Scientist: A lone methionine sits among alanines on a mostly helical patch of our target, the bacteriophage CII protein from Sphingomonadales. What does a nanobody need to fit there?

The target sequence is: MLPKNGSKLPGANRPKEDEYLAAIREALRQELGGHGGATKTIMRWTGASDRTARNWMSGAAGPSGYHLICLARESNAVLAAMLAMSGRTELALSADVHAVEVALAKAAGALEVLKRQRTGRTKI

The starting nanobody, numbered sequentially along its chain, is: EVQLVESGGGLVQPGRSLTLSCAASGFSVATSITGWYRQAPGKQRELVAAIFLSIENYADSVKGRFTISRDNAKNSIYLQMNSLRPEDTALYYCAAFDVNTKGSYWGQGTQVTVSS

Folding the sequences together gives this model.
Amino acid sequence: MLPKNGSKLPGANRPKEDEYLAAIREALRQELGGHGGATKTIMRWTGASDRTARNWMSGAAGPSGYHLICLARESNAVLAAMLAMSGRTELALSADVHAVEVALAKAAGALEVLKRQRTGRTKI
Amino acid sequence: EVQLVESGGGLVQPGRSLTLSCAASGFSVATSITGWYRQAPGKQRELVAAIFLSIENYADSVKGRFTISRDNAKNSIYLQMNSLRPEDTALYYCAAFDVNTKGSYWGQGTQVTVSS
């Protein structure tokens, strides 16, 4: 059987950017609280600057794809938010969450290699 | 001990409403992904609705008719099912994933039957 169910994601529309910013802020606050140590933990997890980490915690900006993967690798709350925003909460509600964590770790490693290649080779 | 206990199922006529409840113990719904699955005879189990933090997800077949909600003080989740149709007939399961402990939990299910 060819494409049988090209079912669209729940909600019919992609999440809006402000919903993304709020979801990441809320997930980070659930994981780390609003305490002063949260920013330093985010910096350690992602390699991002202090200003960038503060912007994520406040919702003023959202993480890039690479940083989002780094956060999801370290924070189940961020991973859960990603799954919820992508309409894939069944993965989190099943016993397959460990398999998703392993896949994210592999993806984070590949993205780090690509990031180093881009920044080292493209004169950015 | 972790438990999820569903209630509120029953036999209803098409077009009527039901509210399903799921009381959780042993973990916090406030910091968990929680939701409802259903399984009709001879069909695969499907996600009906889920909630995490401020994010709600719905299957296309129920969007606009069903509403998931959470009451953190009662440690419970609910499914308001309006405009019920015969195809909504299924065993409805409450499910949760506690992001802090990585535990997955399921209730035993509550039957919803929509028939004339």
């Amino acid at each position: 059987m060819l494409p049988k169910n090209g079912s669209k994601l729940p909600g019919a529309n992609r999440p809006k950017e402000d919903e993304y910013l709020a979801a990441i802020r809320e997930a980070l606050r659930q994981e780390l609280g609003g305490h002063g140590g949260a920013t330093k933990t985010i910096m350690r997890w992602t390699g991002a600057s202090d200003r960038t980490a503060r912007n994520w915690m406040s919702g003023a900006a959202g993480p890039s794809g690479y940083h989002l993967i780094c956060l999801a690798r370290e924070s189940n709350a961020v991973l859960a938010a990603m799954l919820a925003m992508s309409g894939r909460t069944e993965l989190a509600l099943s016993a397959d969450v460990h398999a998703v964590e392993v896949a994210l770790a592999k993806a984070a490693g590949a993205l780090e290699v690509l990031k180093r290649q881009r920044t080292g080779r493209t004169k950015i | 001990e972790v438990q999820l206990v569903e209630s509120g199922g029953g036999l209803v006529q098409p077009g009527r409403s039901l509210t399903l409840s799921c009381a959780a113990s042993g973990f916090s719904v406030a910091t968990s992904i929680t939701g409802w699955y259903r399984q009709a005879p001879g069909k695969q189990r499907e996600l009906v609705a889920a909630i995490f933090l401020s994010i709600e997800n719905y299957a296309d077949s129920v969007k606009g008719r069903f509403t998931i909600s959470r009451d953190n003080a009662k440690n419970s989740i609910y499914l308001q099912m309006n405009s019920l149709r015969p195809e909504d007939t299924a065993l409805y399961y409450c499910a949760a994933f506690d992001v802090n402990t990585k535990g997955s939990y399921w209730g035993q299910g509550t039957q919803v039957t929509v028939s004339s």

Colleague: Every structure and outcome here is a prediction, with no experiment behind it. The starting design has no reliable placement on the target. It is our first reference, meaning the best design so far, from which each variant is made.

Scientist: What happens with Phe52 to Tyr in CDR2 and Ser104 to His in CDR3?

Colleague: Predicted binding is far stronger, and this becomes the reference. A defined pose appears, with Tyr52 hydrogen bonding to target Gln30 and lying against target Ala80, Ala81 and Ala84. Those small side chains plausibly leave room for a flat ring. His104 hydrogen bonds to the target's Ala92 backbone and rests on its Leu93. Either mutation, or both, could be responsible.

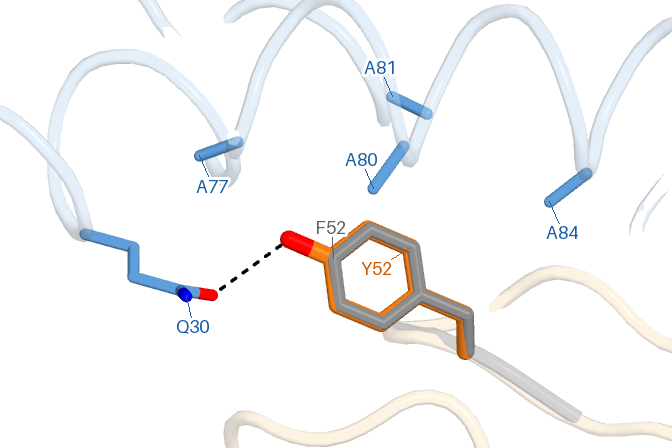
Phe52 to Tyr, with the old binder laid onto the new pose, shows the old side chain in gray, the new in orange, and target Gln30, Ala80, Ala81 and Ala84 in blue. Throughout, dashed lines are the polar contacts of just the one model drawn; the description keeps to bonds found in a majority of the models.

Scientist: And His104 to Gln?

Colleague: That is a predicted loss, so histidine stays. Glutamine only grazes the target around Ala92 to Ala95, giving up the backbone hydrogen bond and the Leu93 packing. New contacts elsewhere, including binder Lys102 against target Glu101, apparently don't compensate.

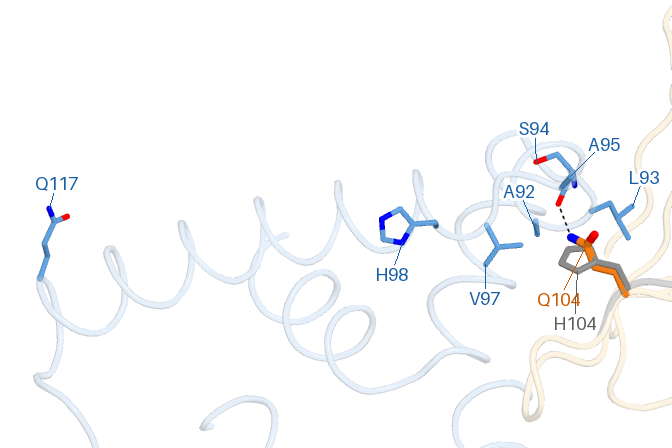
His104 to Gln is shown beside target Ala92, Leu93, Ser94 and Ala95.

Scientist: What about Thr31 to Lys in CDR1 with Asn100 to Pro in CDR3?

Colleague: The pair is predicted to be advantageous, and both carry forward. The contacts don't explain it. Lys31 lies against target Gln30 as threonine does, though without the backbone hydrogen bond in this model. Asn100 hardly reaches that glutamine, and Pro100 has no consistent partner. Proline might stiffen the loop, but that is conjecture.

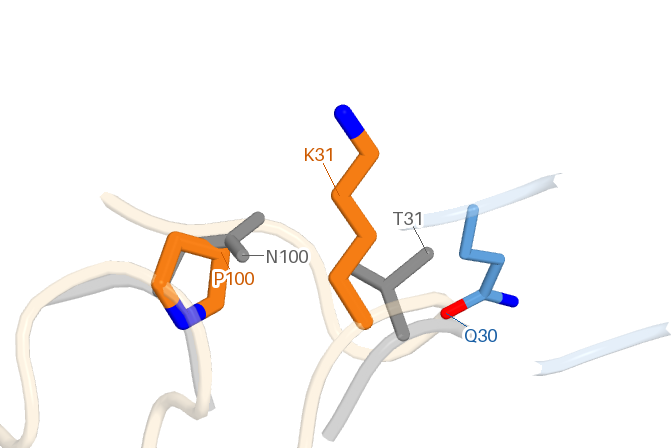
Thr31 to Lys and Asn100 to Pro appear with target Gln30.

Scientist: How do Ala50 to Leu and Ser54 to Ala fare, both in CDR2?

Colleague: The modelled interaction gets much weaker, and neither is kept. Position 50 meets target Thr89 either way. Ala54 retains a backbone hydrogen bond to target Glu26 but lacks serine's hydroxyl bond to it. That loss may matter, or leucine may be too bulky.

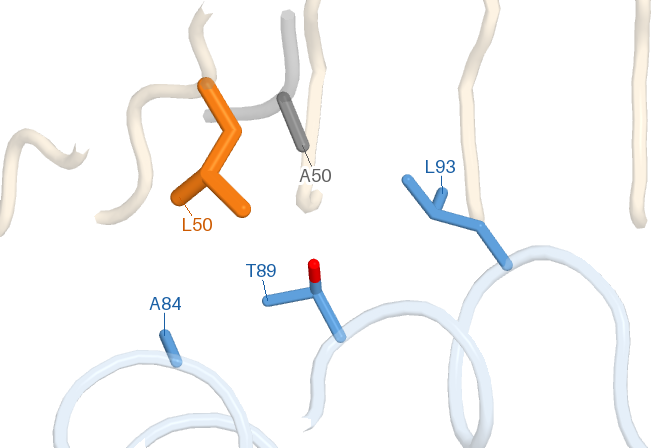
Ala50 to Leu is drawn with target Ala84, Thr89 and Leu93.

Scientist: What does His104 to Lys do?

Colleague: It is predicted to be tolerated, leaving the reference unchanged. Histidine here bonds to the target's Ala92 backbone and leans on its Ala95, while lysine just skims that stretch. Since glutamine also gives up the bond, its loss alone can't explain glutamine's result.

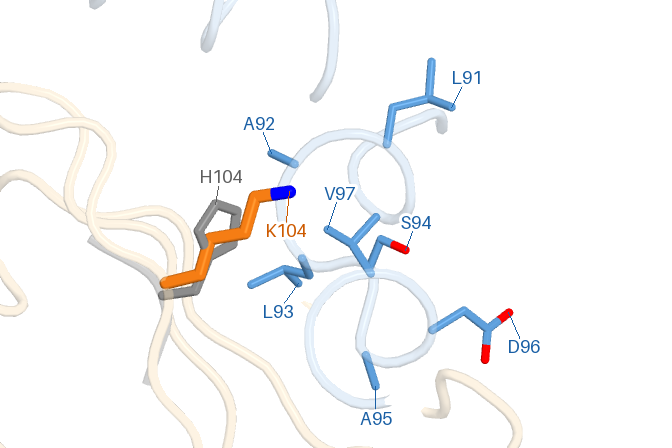
His104 to Lys appears near target Leu91, Ala92, Ser94 and Val97.

Scientist: And Ala30 to Ser in CDR1?

Colleague: Predicted binding is about the same, so alanine remains. Both residues only brush target Gln30, and the added hydroxyl finds no partner on the target.

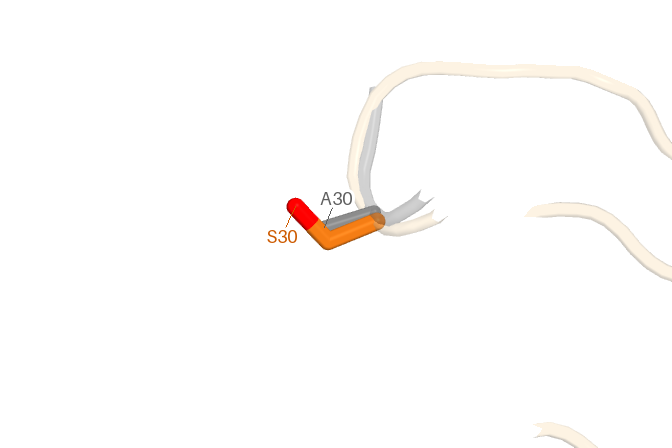
Ala30 to Ser is shown with no target residue close enough to draw.

Scientist: Suppose Asn57 to Asp in CDR2 comes with His104 to Ala?

Colleague: That brings a large predicted loss, and both are dropped. Asn57 hydrogen bonds to the backbone of target Ala84, whereas aspartate, which cannot donate such a bond, only grazes target Gly87 and Thr89. Ala104 loses histidine's hold on target Ala92 and Ala95, although binder Trp106 now reaches the latter. The two effects can't be separated.

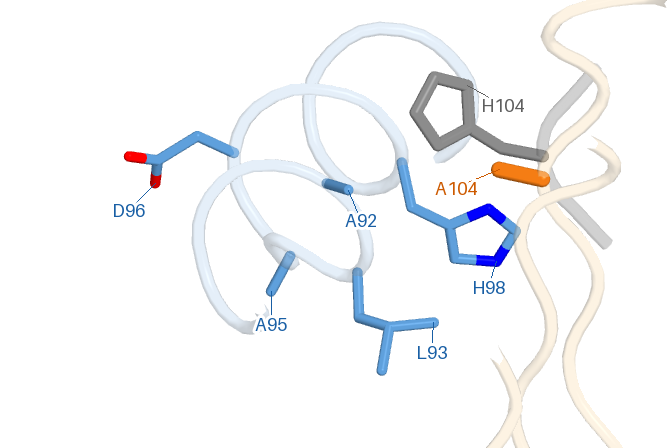
His104 to Ala is drawn beside target Ala92, Ala95 and His98.

Scientist: What about Phe97 to Tyr in CDR3?

Colleague: The modelled interaction gets stronger, making this the reference. Phenylalanine rests on target Ala92. Tyrosine keeps that contact, adds target Leu93 and hydrogen bonds to target Asn76, which binder Lys102 now touches too. The hydroxyl probably helps by giving a well-placed ring a polar anchor.

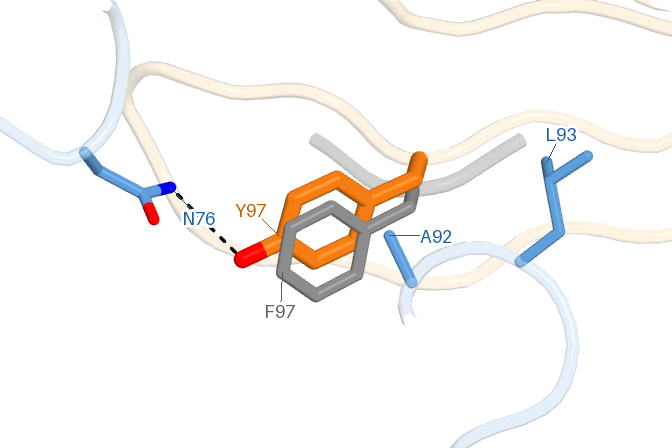
Phe97 to Tyr appears with target Asn76, Ala92 and Leu93.

Scientist: How does Glu56 to Pro in CDR2 compare?

Colleague: There is essentially no predicted change, and it isn't adopted. Neither residue keeps up contact with the target. Binder Leu47 and Ala50 lose their packing on target Leu93 and Thr89, respectively, while His104 gains some on that leucine.

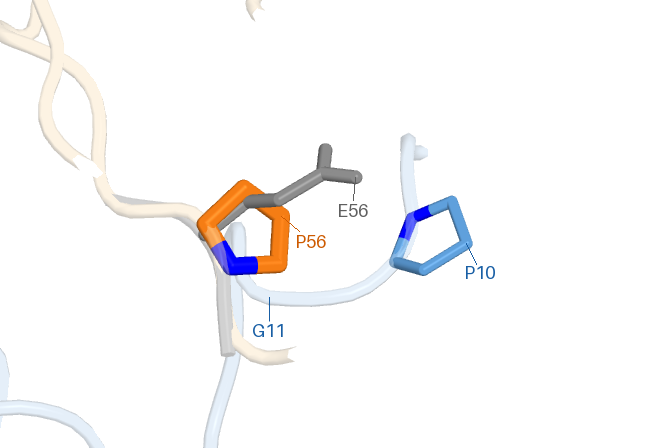
Glu56 to Pro is shown with target Pro10 and Gly11, the old binder laid onto the new pose.

Scientist: And Ile55 to Leu in CDR2 together with Tyr97 to Val?

Colleague: They are predicted to be very damaging, so the reference stands. Leu55 keeps isoleucine's contacts with target Ala84 and Met85, adding target Ala23 and Ala81. Val97 still meets target Leu93 but loses Ala92 and the bond to Asn76. Binder Ile33, Leu47 and Tyr52 also lose packing, which suggests a wider loosening.

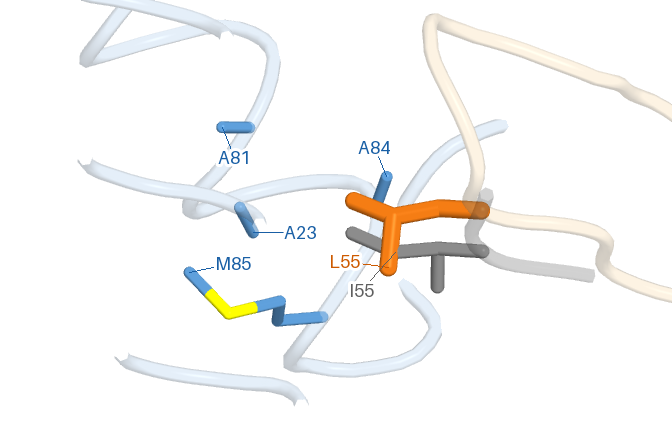
Ile55 to Leu is drawn among target Ala23, Ala81, Ala84 and Met85.

Scientist: What comes of Tyr52 to Glu with its CDR2 neighbour, Leu53 to Ile?

Colleague: Predicted binding is far weaker, and neither carries forward. Glu52 bonds to the backbone of target Ala81 but loses tyrosine's bond to target Gln30, and a charge probably suits the alanine patch poorly. Leu53 lies against target Glu26 and Ala27, whereas isoleucine, branching nearer the backbone, scarcely reaches target Ala23. Both mutations may contribute.

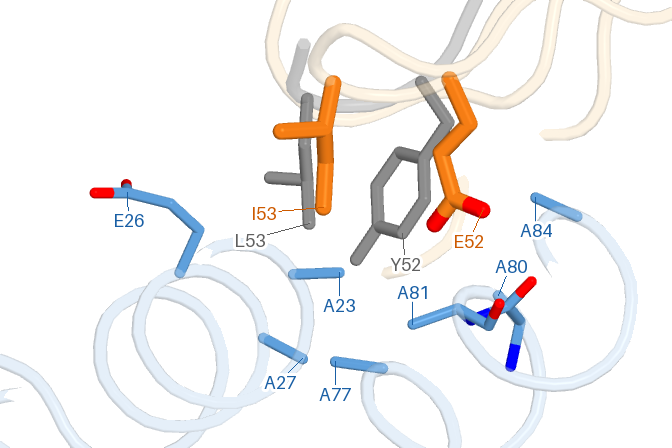
Tyr52 to Glu and Leu53 to Ile appear with target Ala23, Glu26, Ala27, Ala80, Ala81 and Ala84.

Scientist: What about Ile55 to Leu alone?

Colleague: It is predicted to be tolerated, without displacing the reference. Either side chain covers target Ala84 and Met85, and leucine's reach to target Ala23 brings no evident benefit. This points to Tyr97 to Val as the likely cause of the loss when the two are paired.

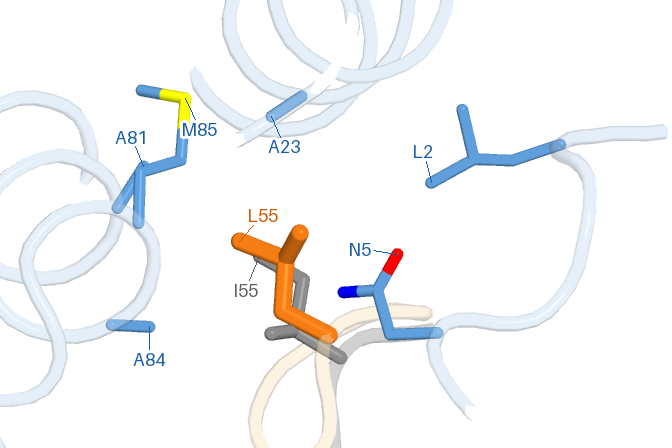
Ile55 to Leu is shown beside target Ala23, Ala84 and Met85.

Scientist: And Asn57 to Tyr with Tyr97 to Ile?

Colleague: The predicted loss is large, and both are discarded. The nanobody has no reliable placement, so there are no new contacts to interpret. Removing the side chains that hydrogen bond to target Ala84 and Asn76 is a plausible cause, but neither mutation is isolated.

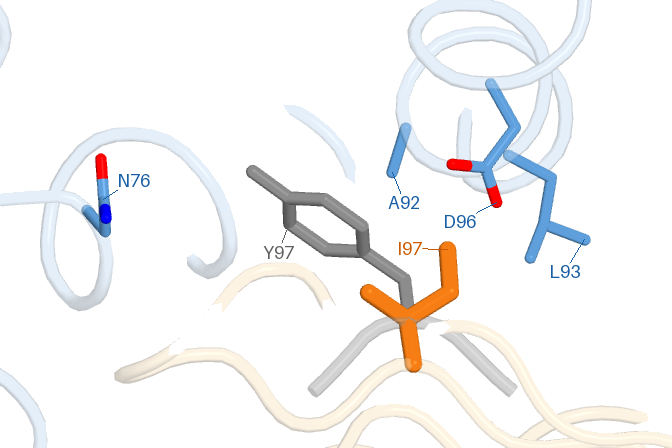
Tyr97 to Ile is drawn with target Asn76, Ala92, Leu93 and Asp96.

Scientist: What does Ala96 to Val do in CDR3?

Colleague: The modelled interaction holds roughly steady, and alanine stays. Both side chains make only glancing contact with target Leu93, so the extra bulk seems to add no useful packing.

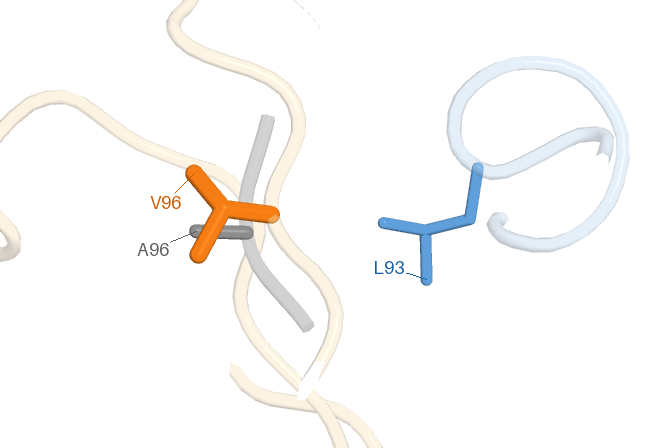
Ala96 to Val appears beside target Leu93.

Scientist: How about Lys31 to Thr with His104 to Lys?

Colleague: Predicted binding hardly moves, so the reference is retained. Thr31 still lies against target Gln30, without the backbone hydrogen bond that Lys31 shows in the current reference. Lys104 keeps the bond to target Ala92 here but loses the packing on Ala95. This hints that Pro100 matters more than Lys31 in their joint gain, though no variant isolates it.

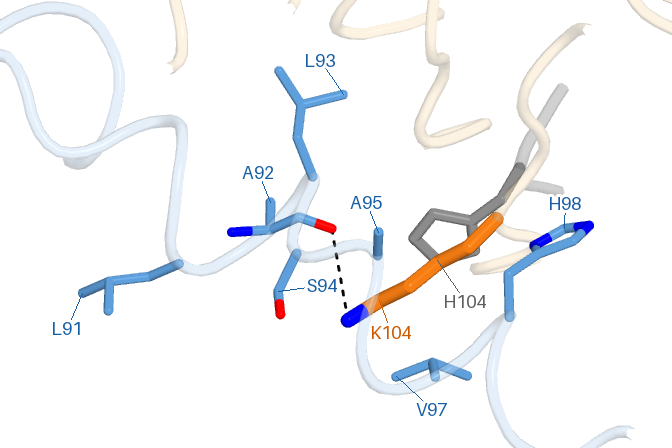
His104 to Lys is shown near target Ala92, Leu93 and Ala95.

Scientist: And Ser54 to Tyr with His104 to Trp?

Colleague: That combination is predicted to be damaging and isn't kept. Ser54 only brushes target Glu26 in this reference, while tyrosine reaches target Leu2. Trp104 moves the backbone bond from target Ala92 to Leu93 and covers target Leu93, Ala95 and His98. In the binder framework, Tyr37 gains hydrogen bonds to the target backbone, but Leu47 loses that leucine. The larger rings may shift the fit unfavorably despite their added contacts.

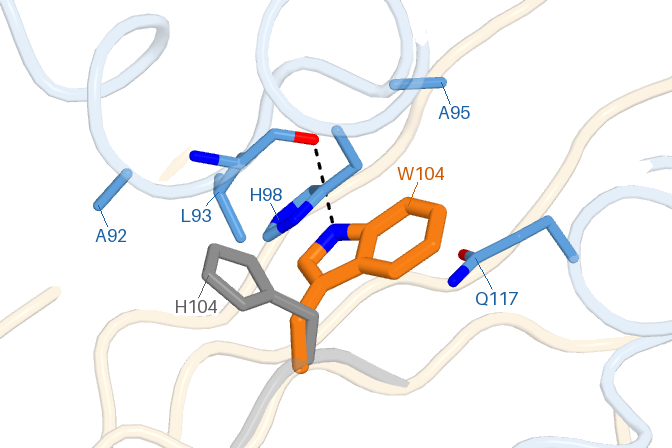
His104 to Trp is drawn with target Ala92, Leu93, Ala95 and His98, the old binder laid onto the new pose.

Scientist: Which design comes out best overall?

Colleague: The one combining Thr31 to Lys, Phe52 to Tyr, Phe97 to Tyr, Asn100 to Pro and Ser104 to His. Its predicted binding is far stronger than the starting design's, although confidence in the modelled interface is only moderate.

Its sequence is: EVQLVESGGGLVQPGRSLTLSCAASGFSVAKSITGWYRQAPGKQRELVAAIYLSIENYADSVKGRFTISRDNAKNSIYLQMNSLRPEDTALYYCAAYDVPTKGHYWGQGTQVTVSS

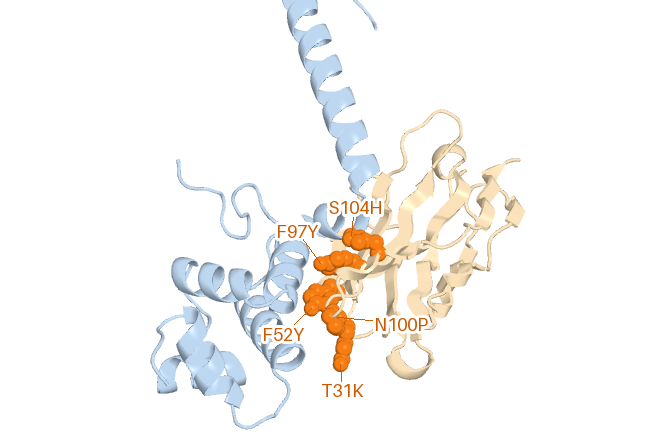
The whole final complex shows the target in pale blue and the binder in pale orange, with side chains that differ from the start as orange spheres.

Scientist: So what does this target want from a binder?

Colleague: The predictions favor rings that cover its nonpolar helical surface while hydrogen bonding to nearby amides. Binder Tyr97 is the clearest case, spanning target Ala92, Leu93 and Asn76. Tyr52 does similar work between the alanine patch and target Gln30, though its evidence comes from paired mutations.

Around them, the models favor nonpolar packing, with isoleucine or leucine at binder position 55 against target Met85. Binder Ile33, Tyr37 and Leu47 surround target Leu93, and Val99 meets target Asn76, Ala77 and Ala80, but these binder positions are never varied. Position 104 does comparably with histidine or lysine, and less well with glutamine.

The predictions argue against replacing Tyr97 with a branched aliphatic residue and, less directly, against an acid at 52 or 57. They also favor keeping binder Ala50, Leu53, Ser54 and Asn57, since each paired variant altering them loses ground. The mutations tried at peripheral binder positions 30, 56 and 96 offer no predicted gain.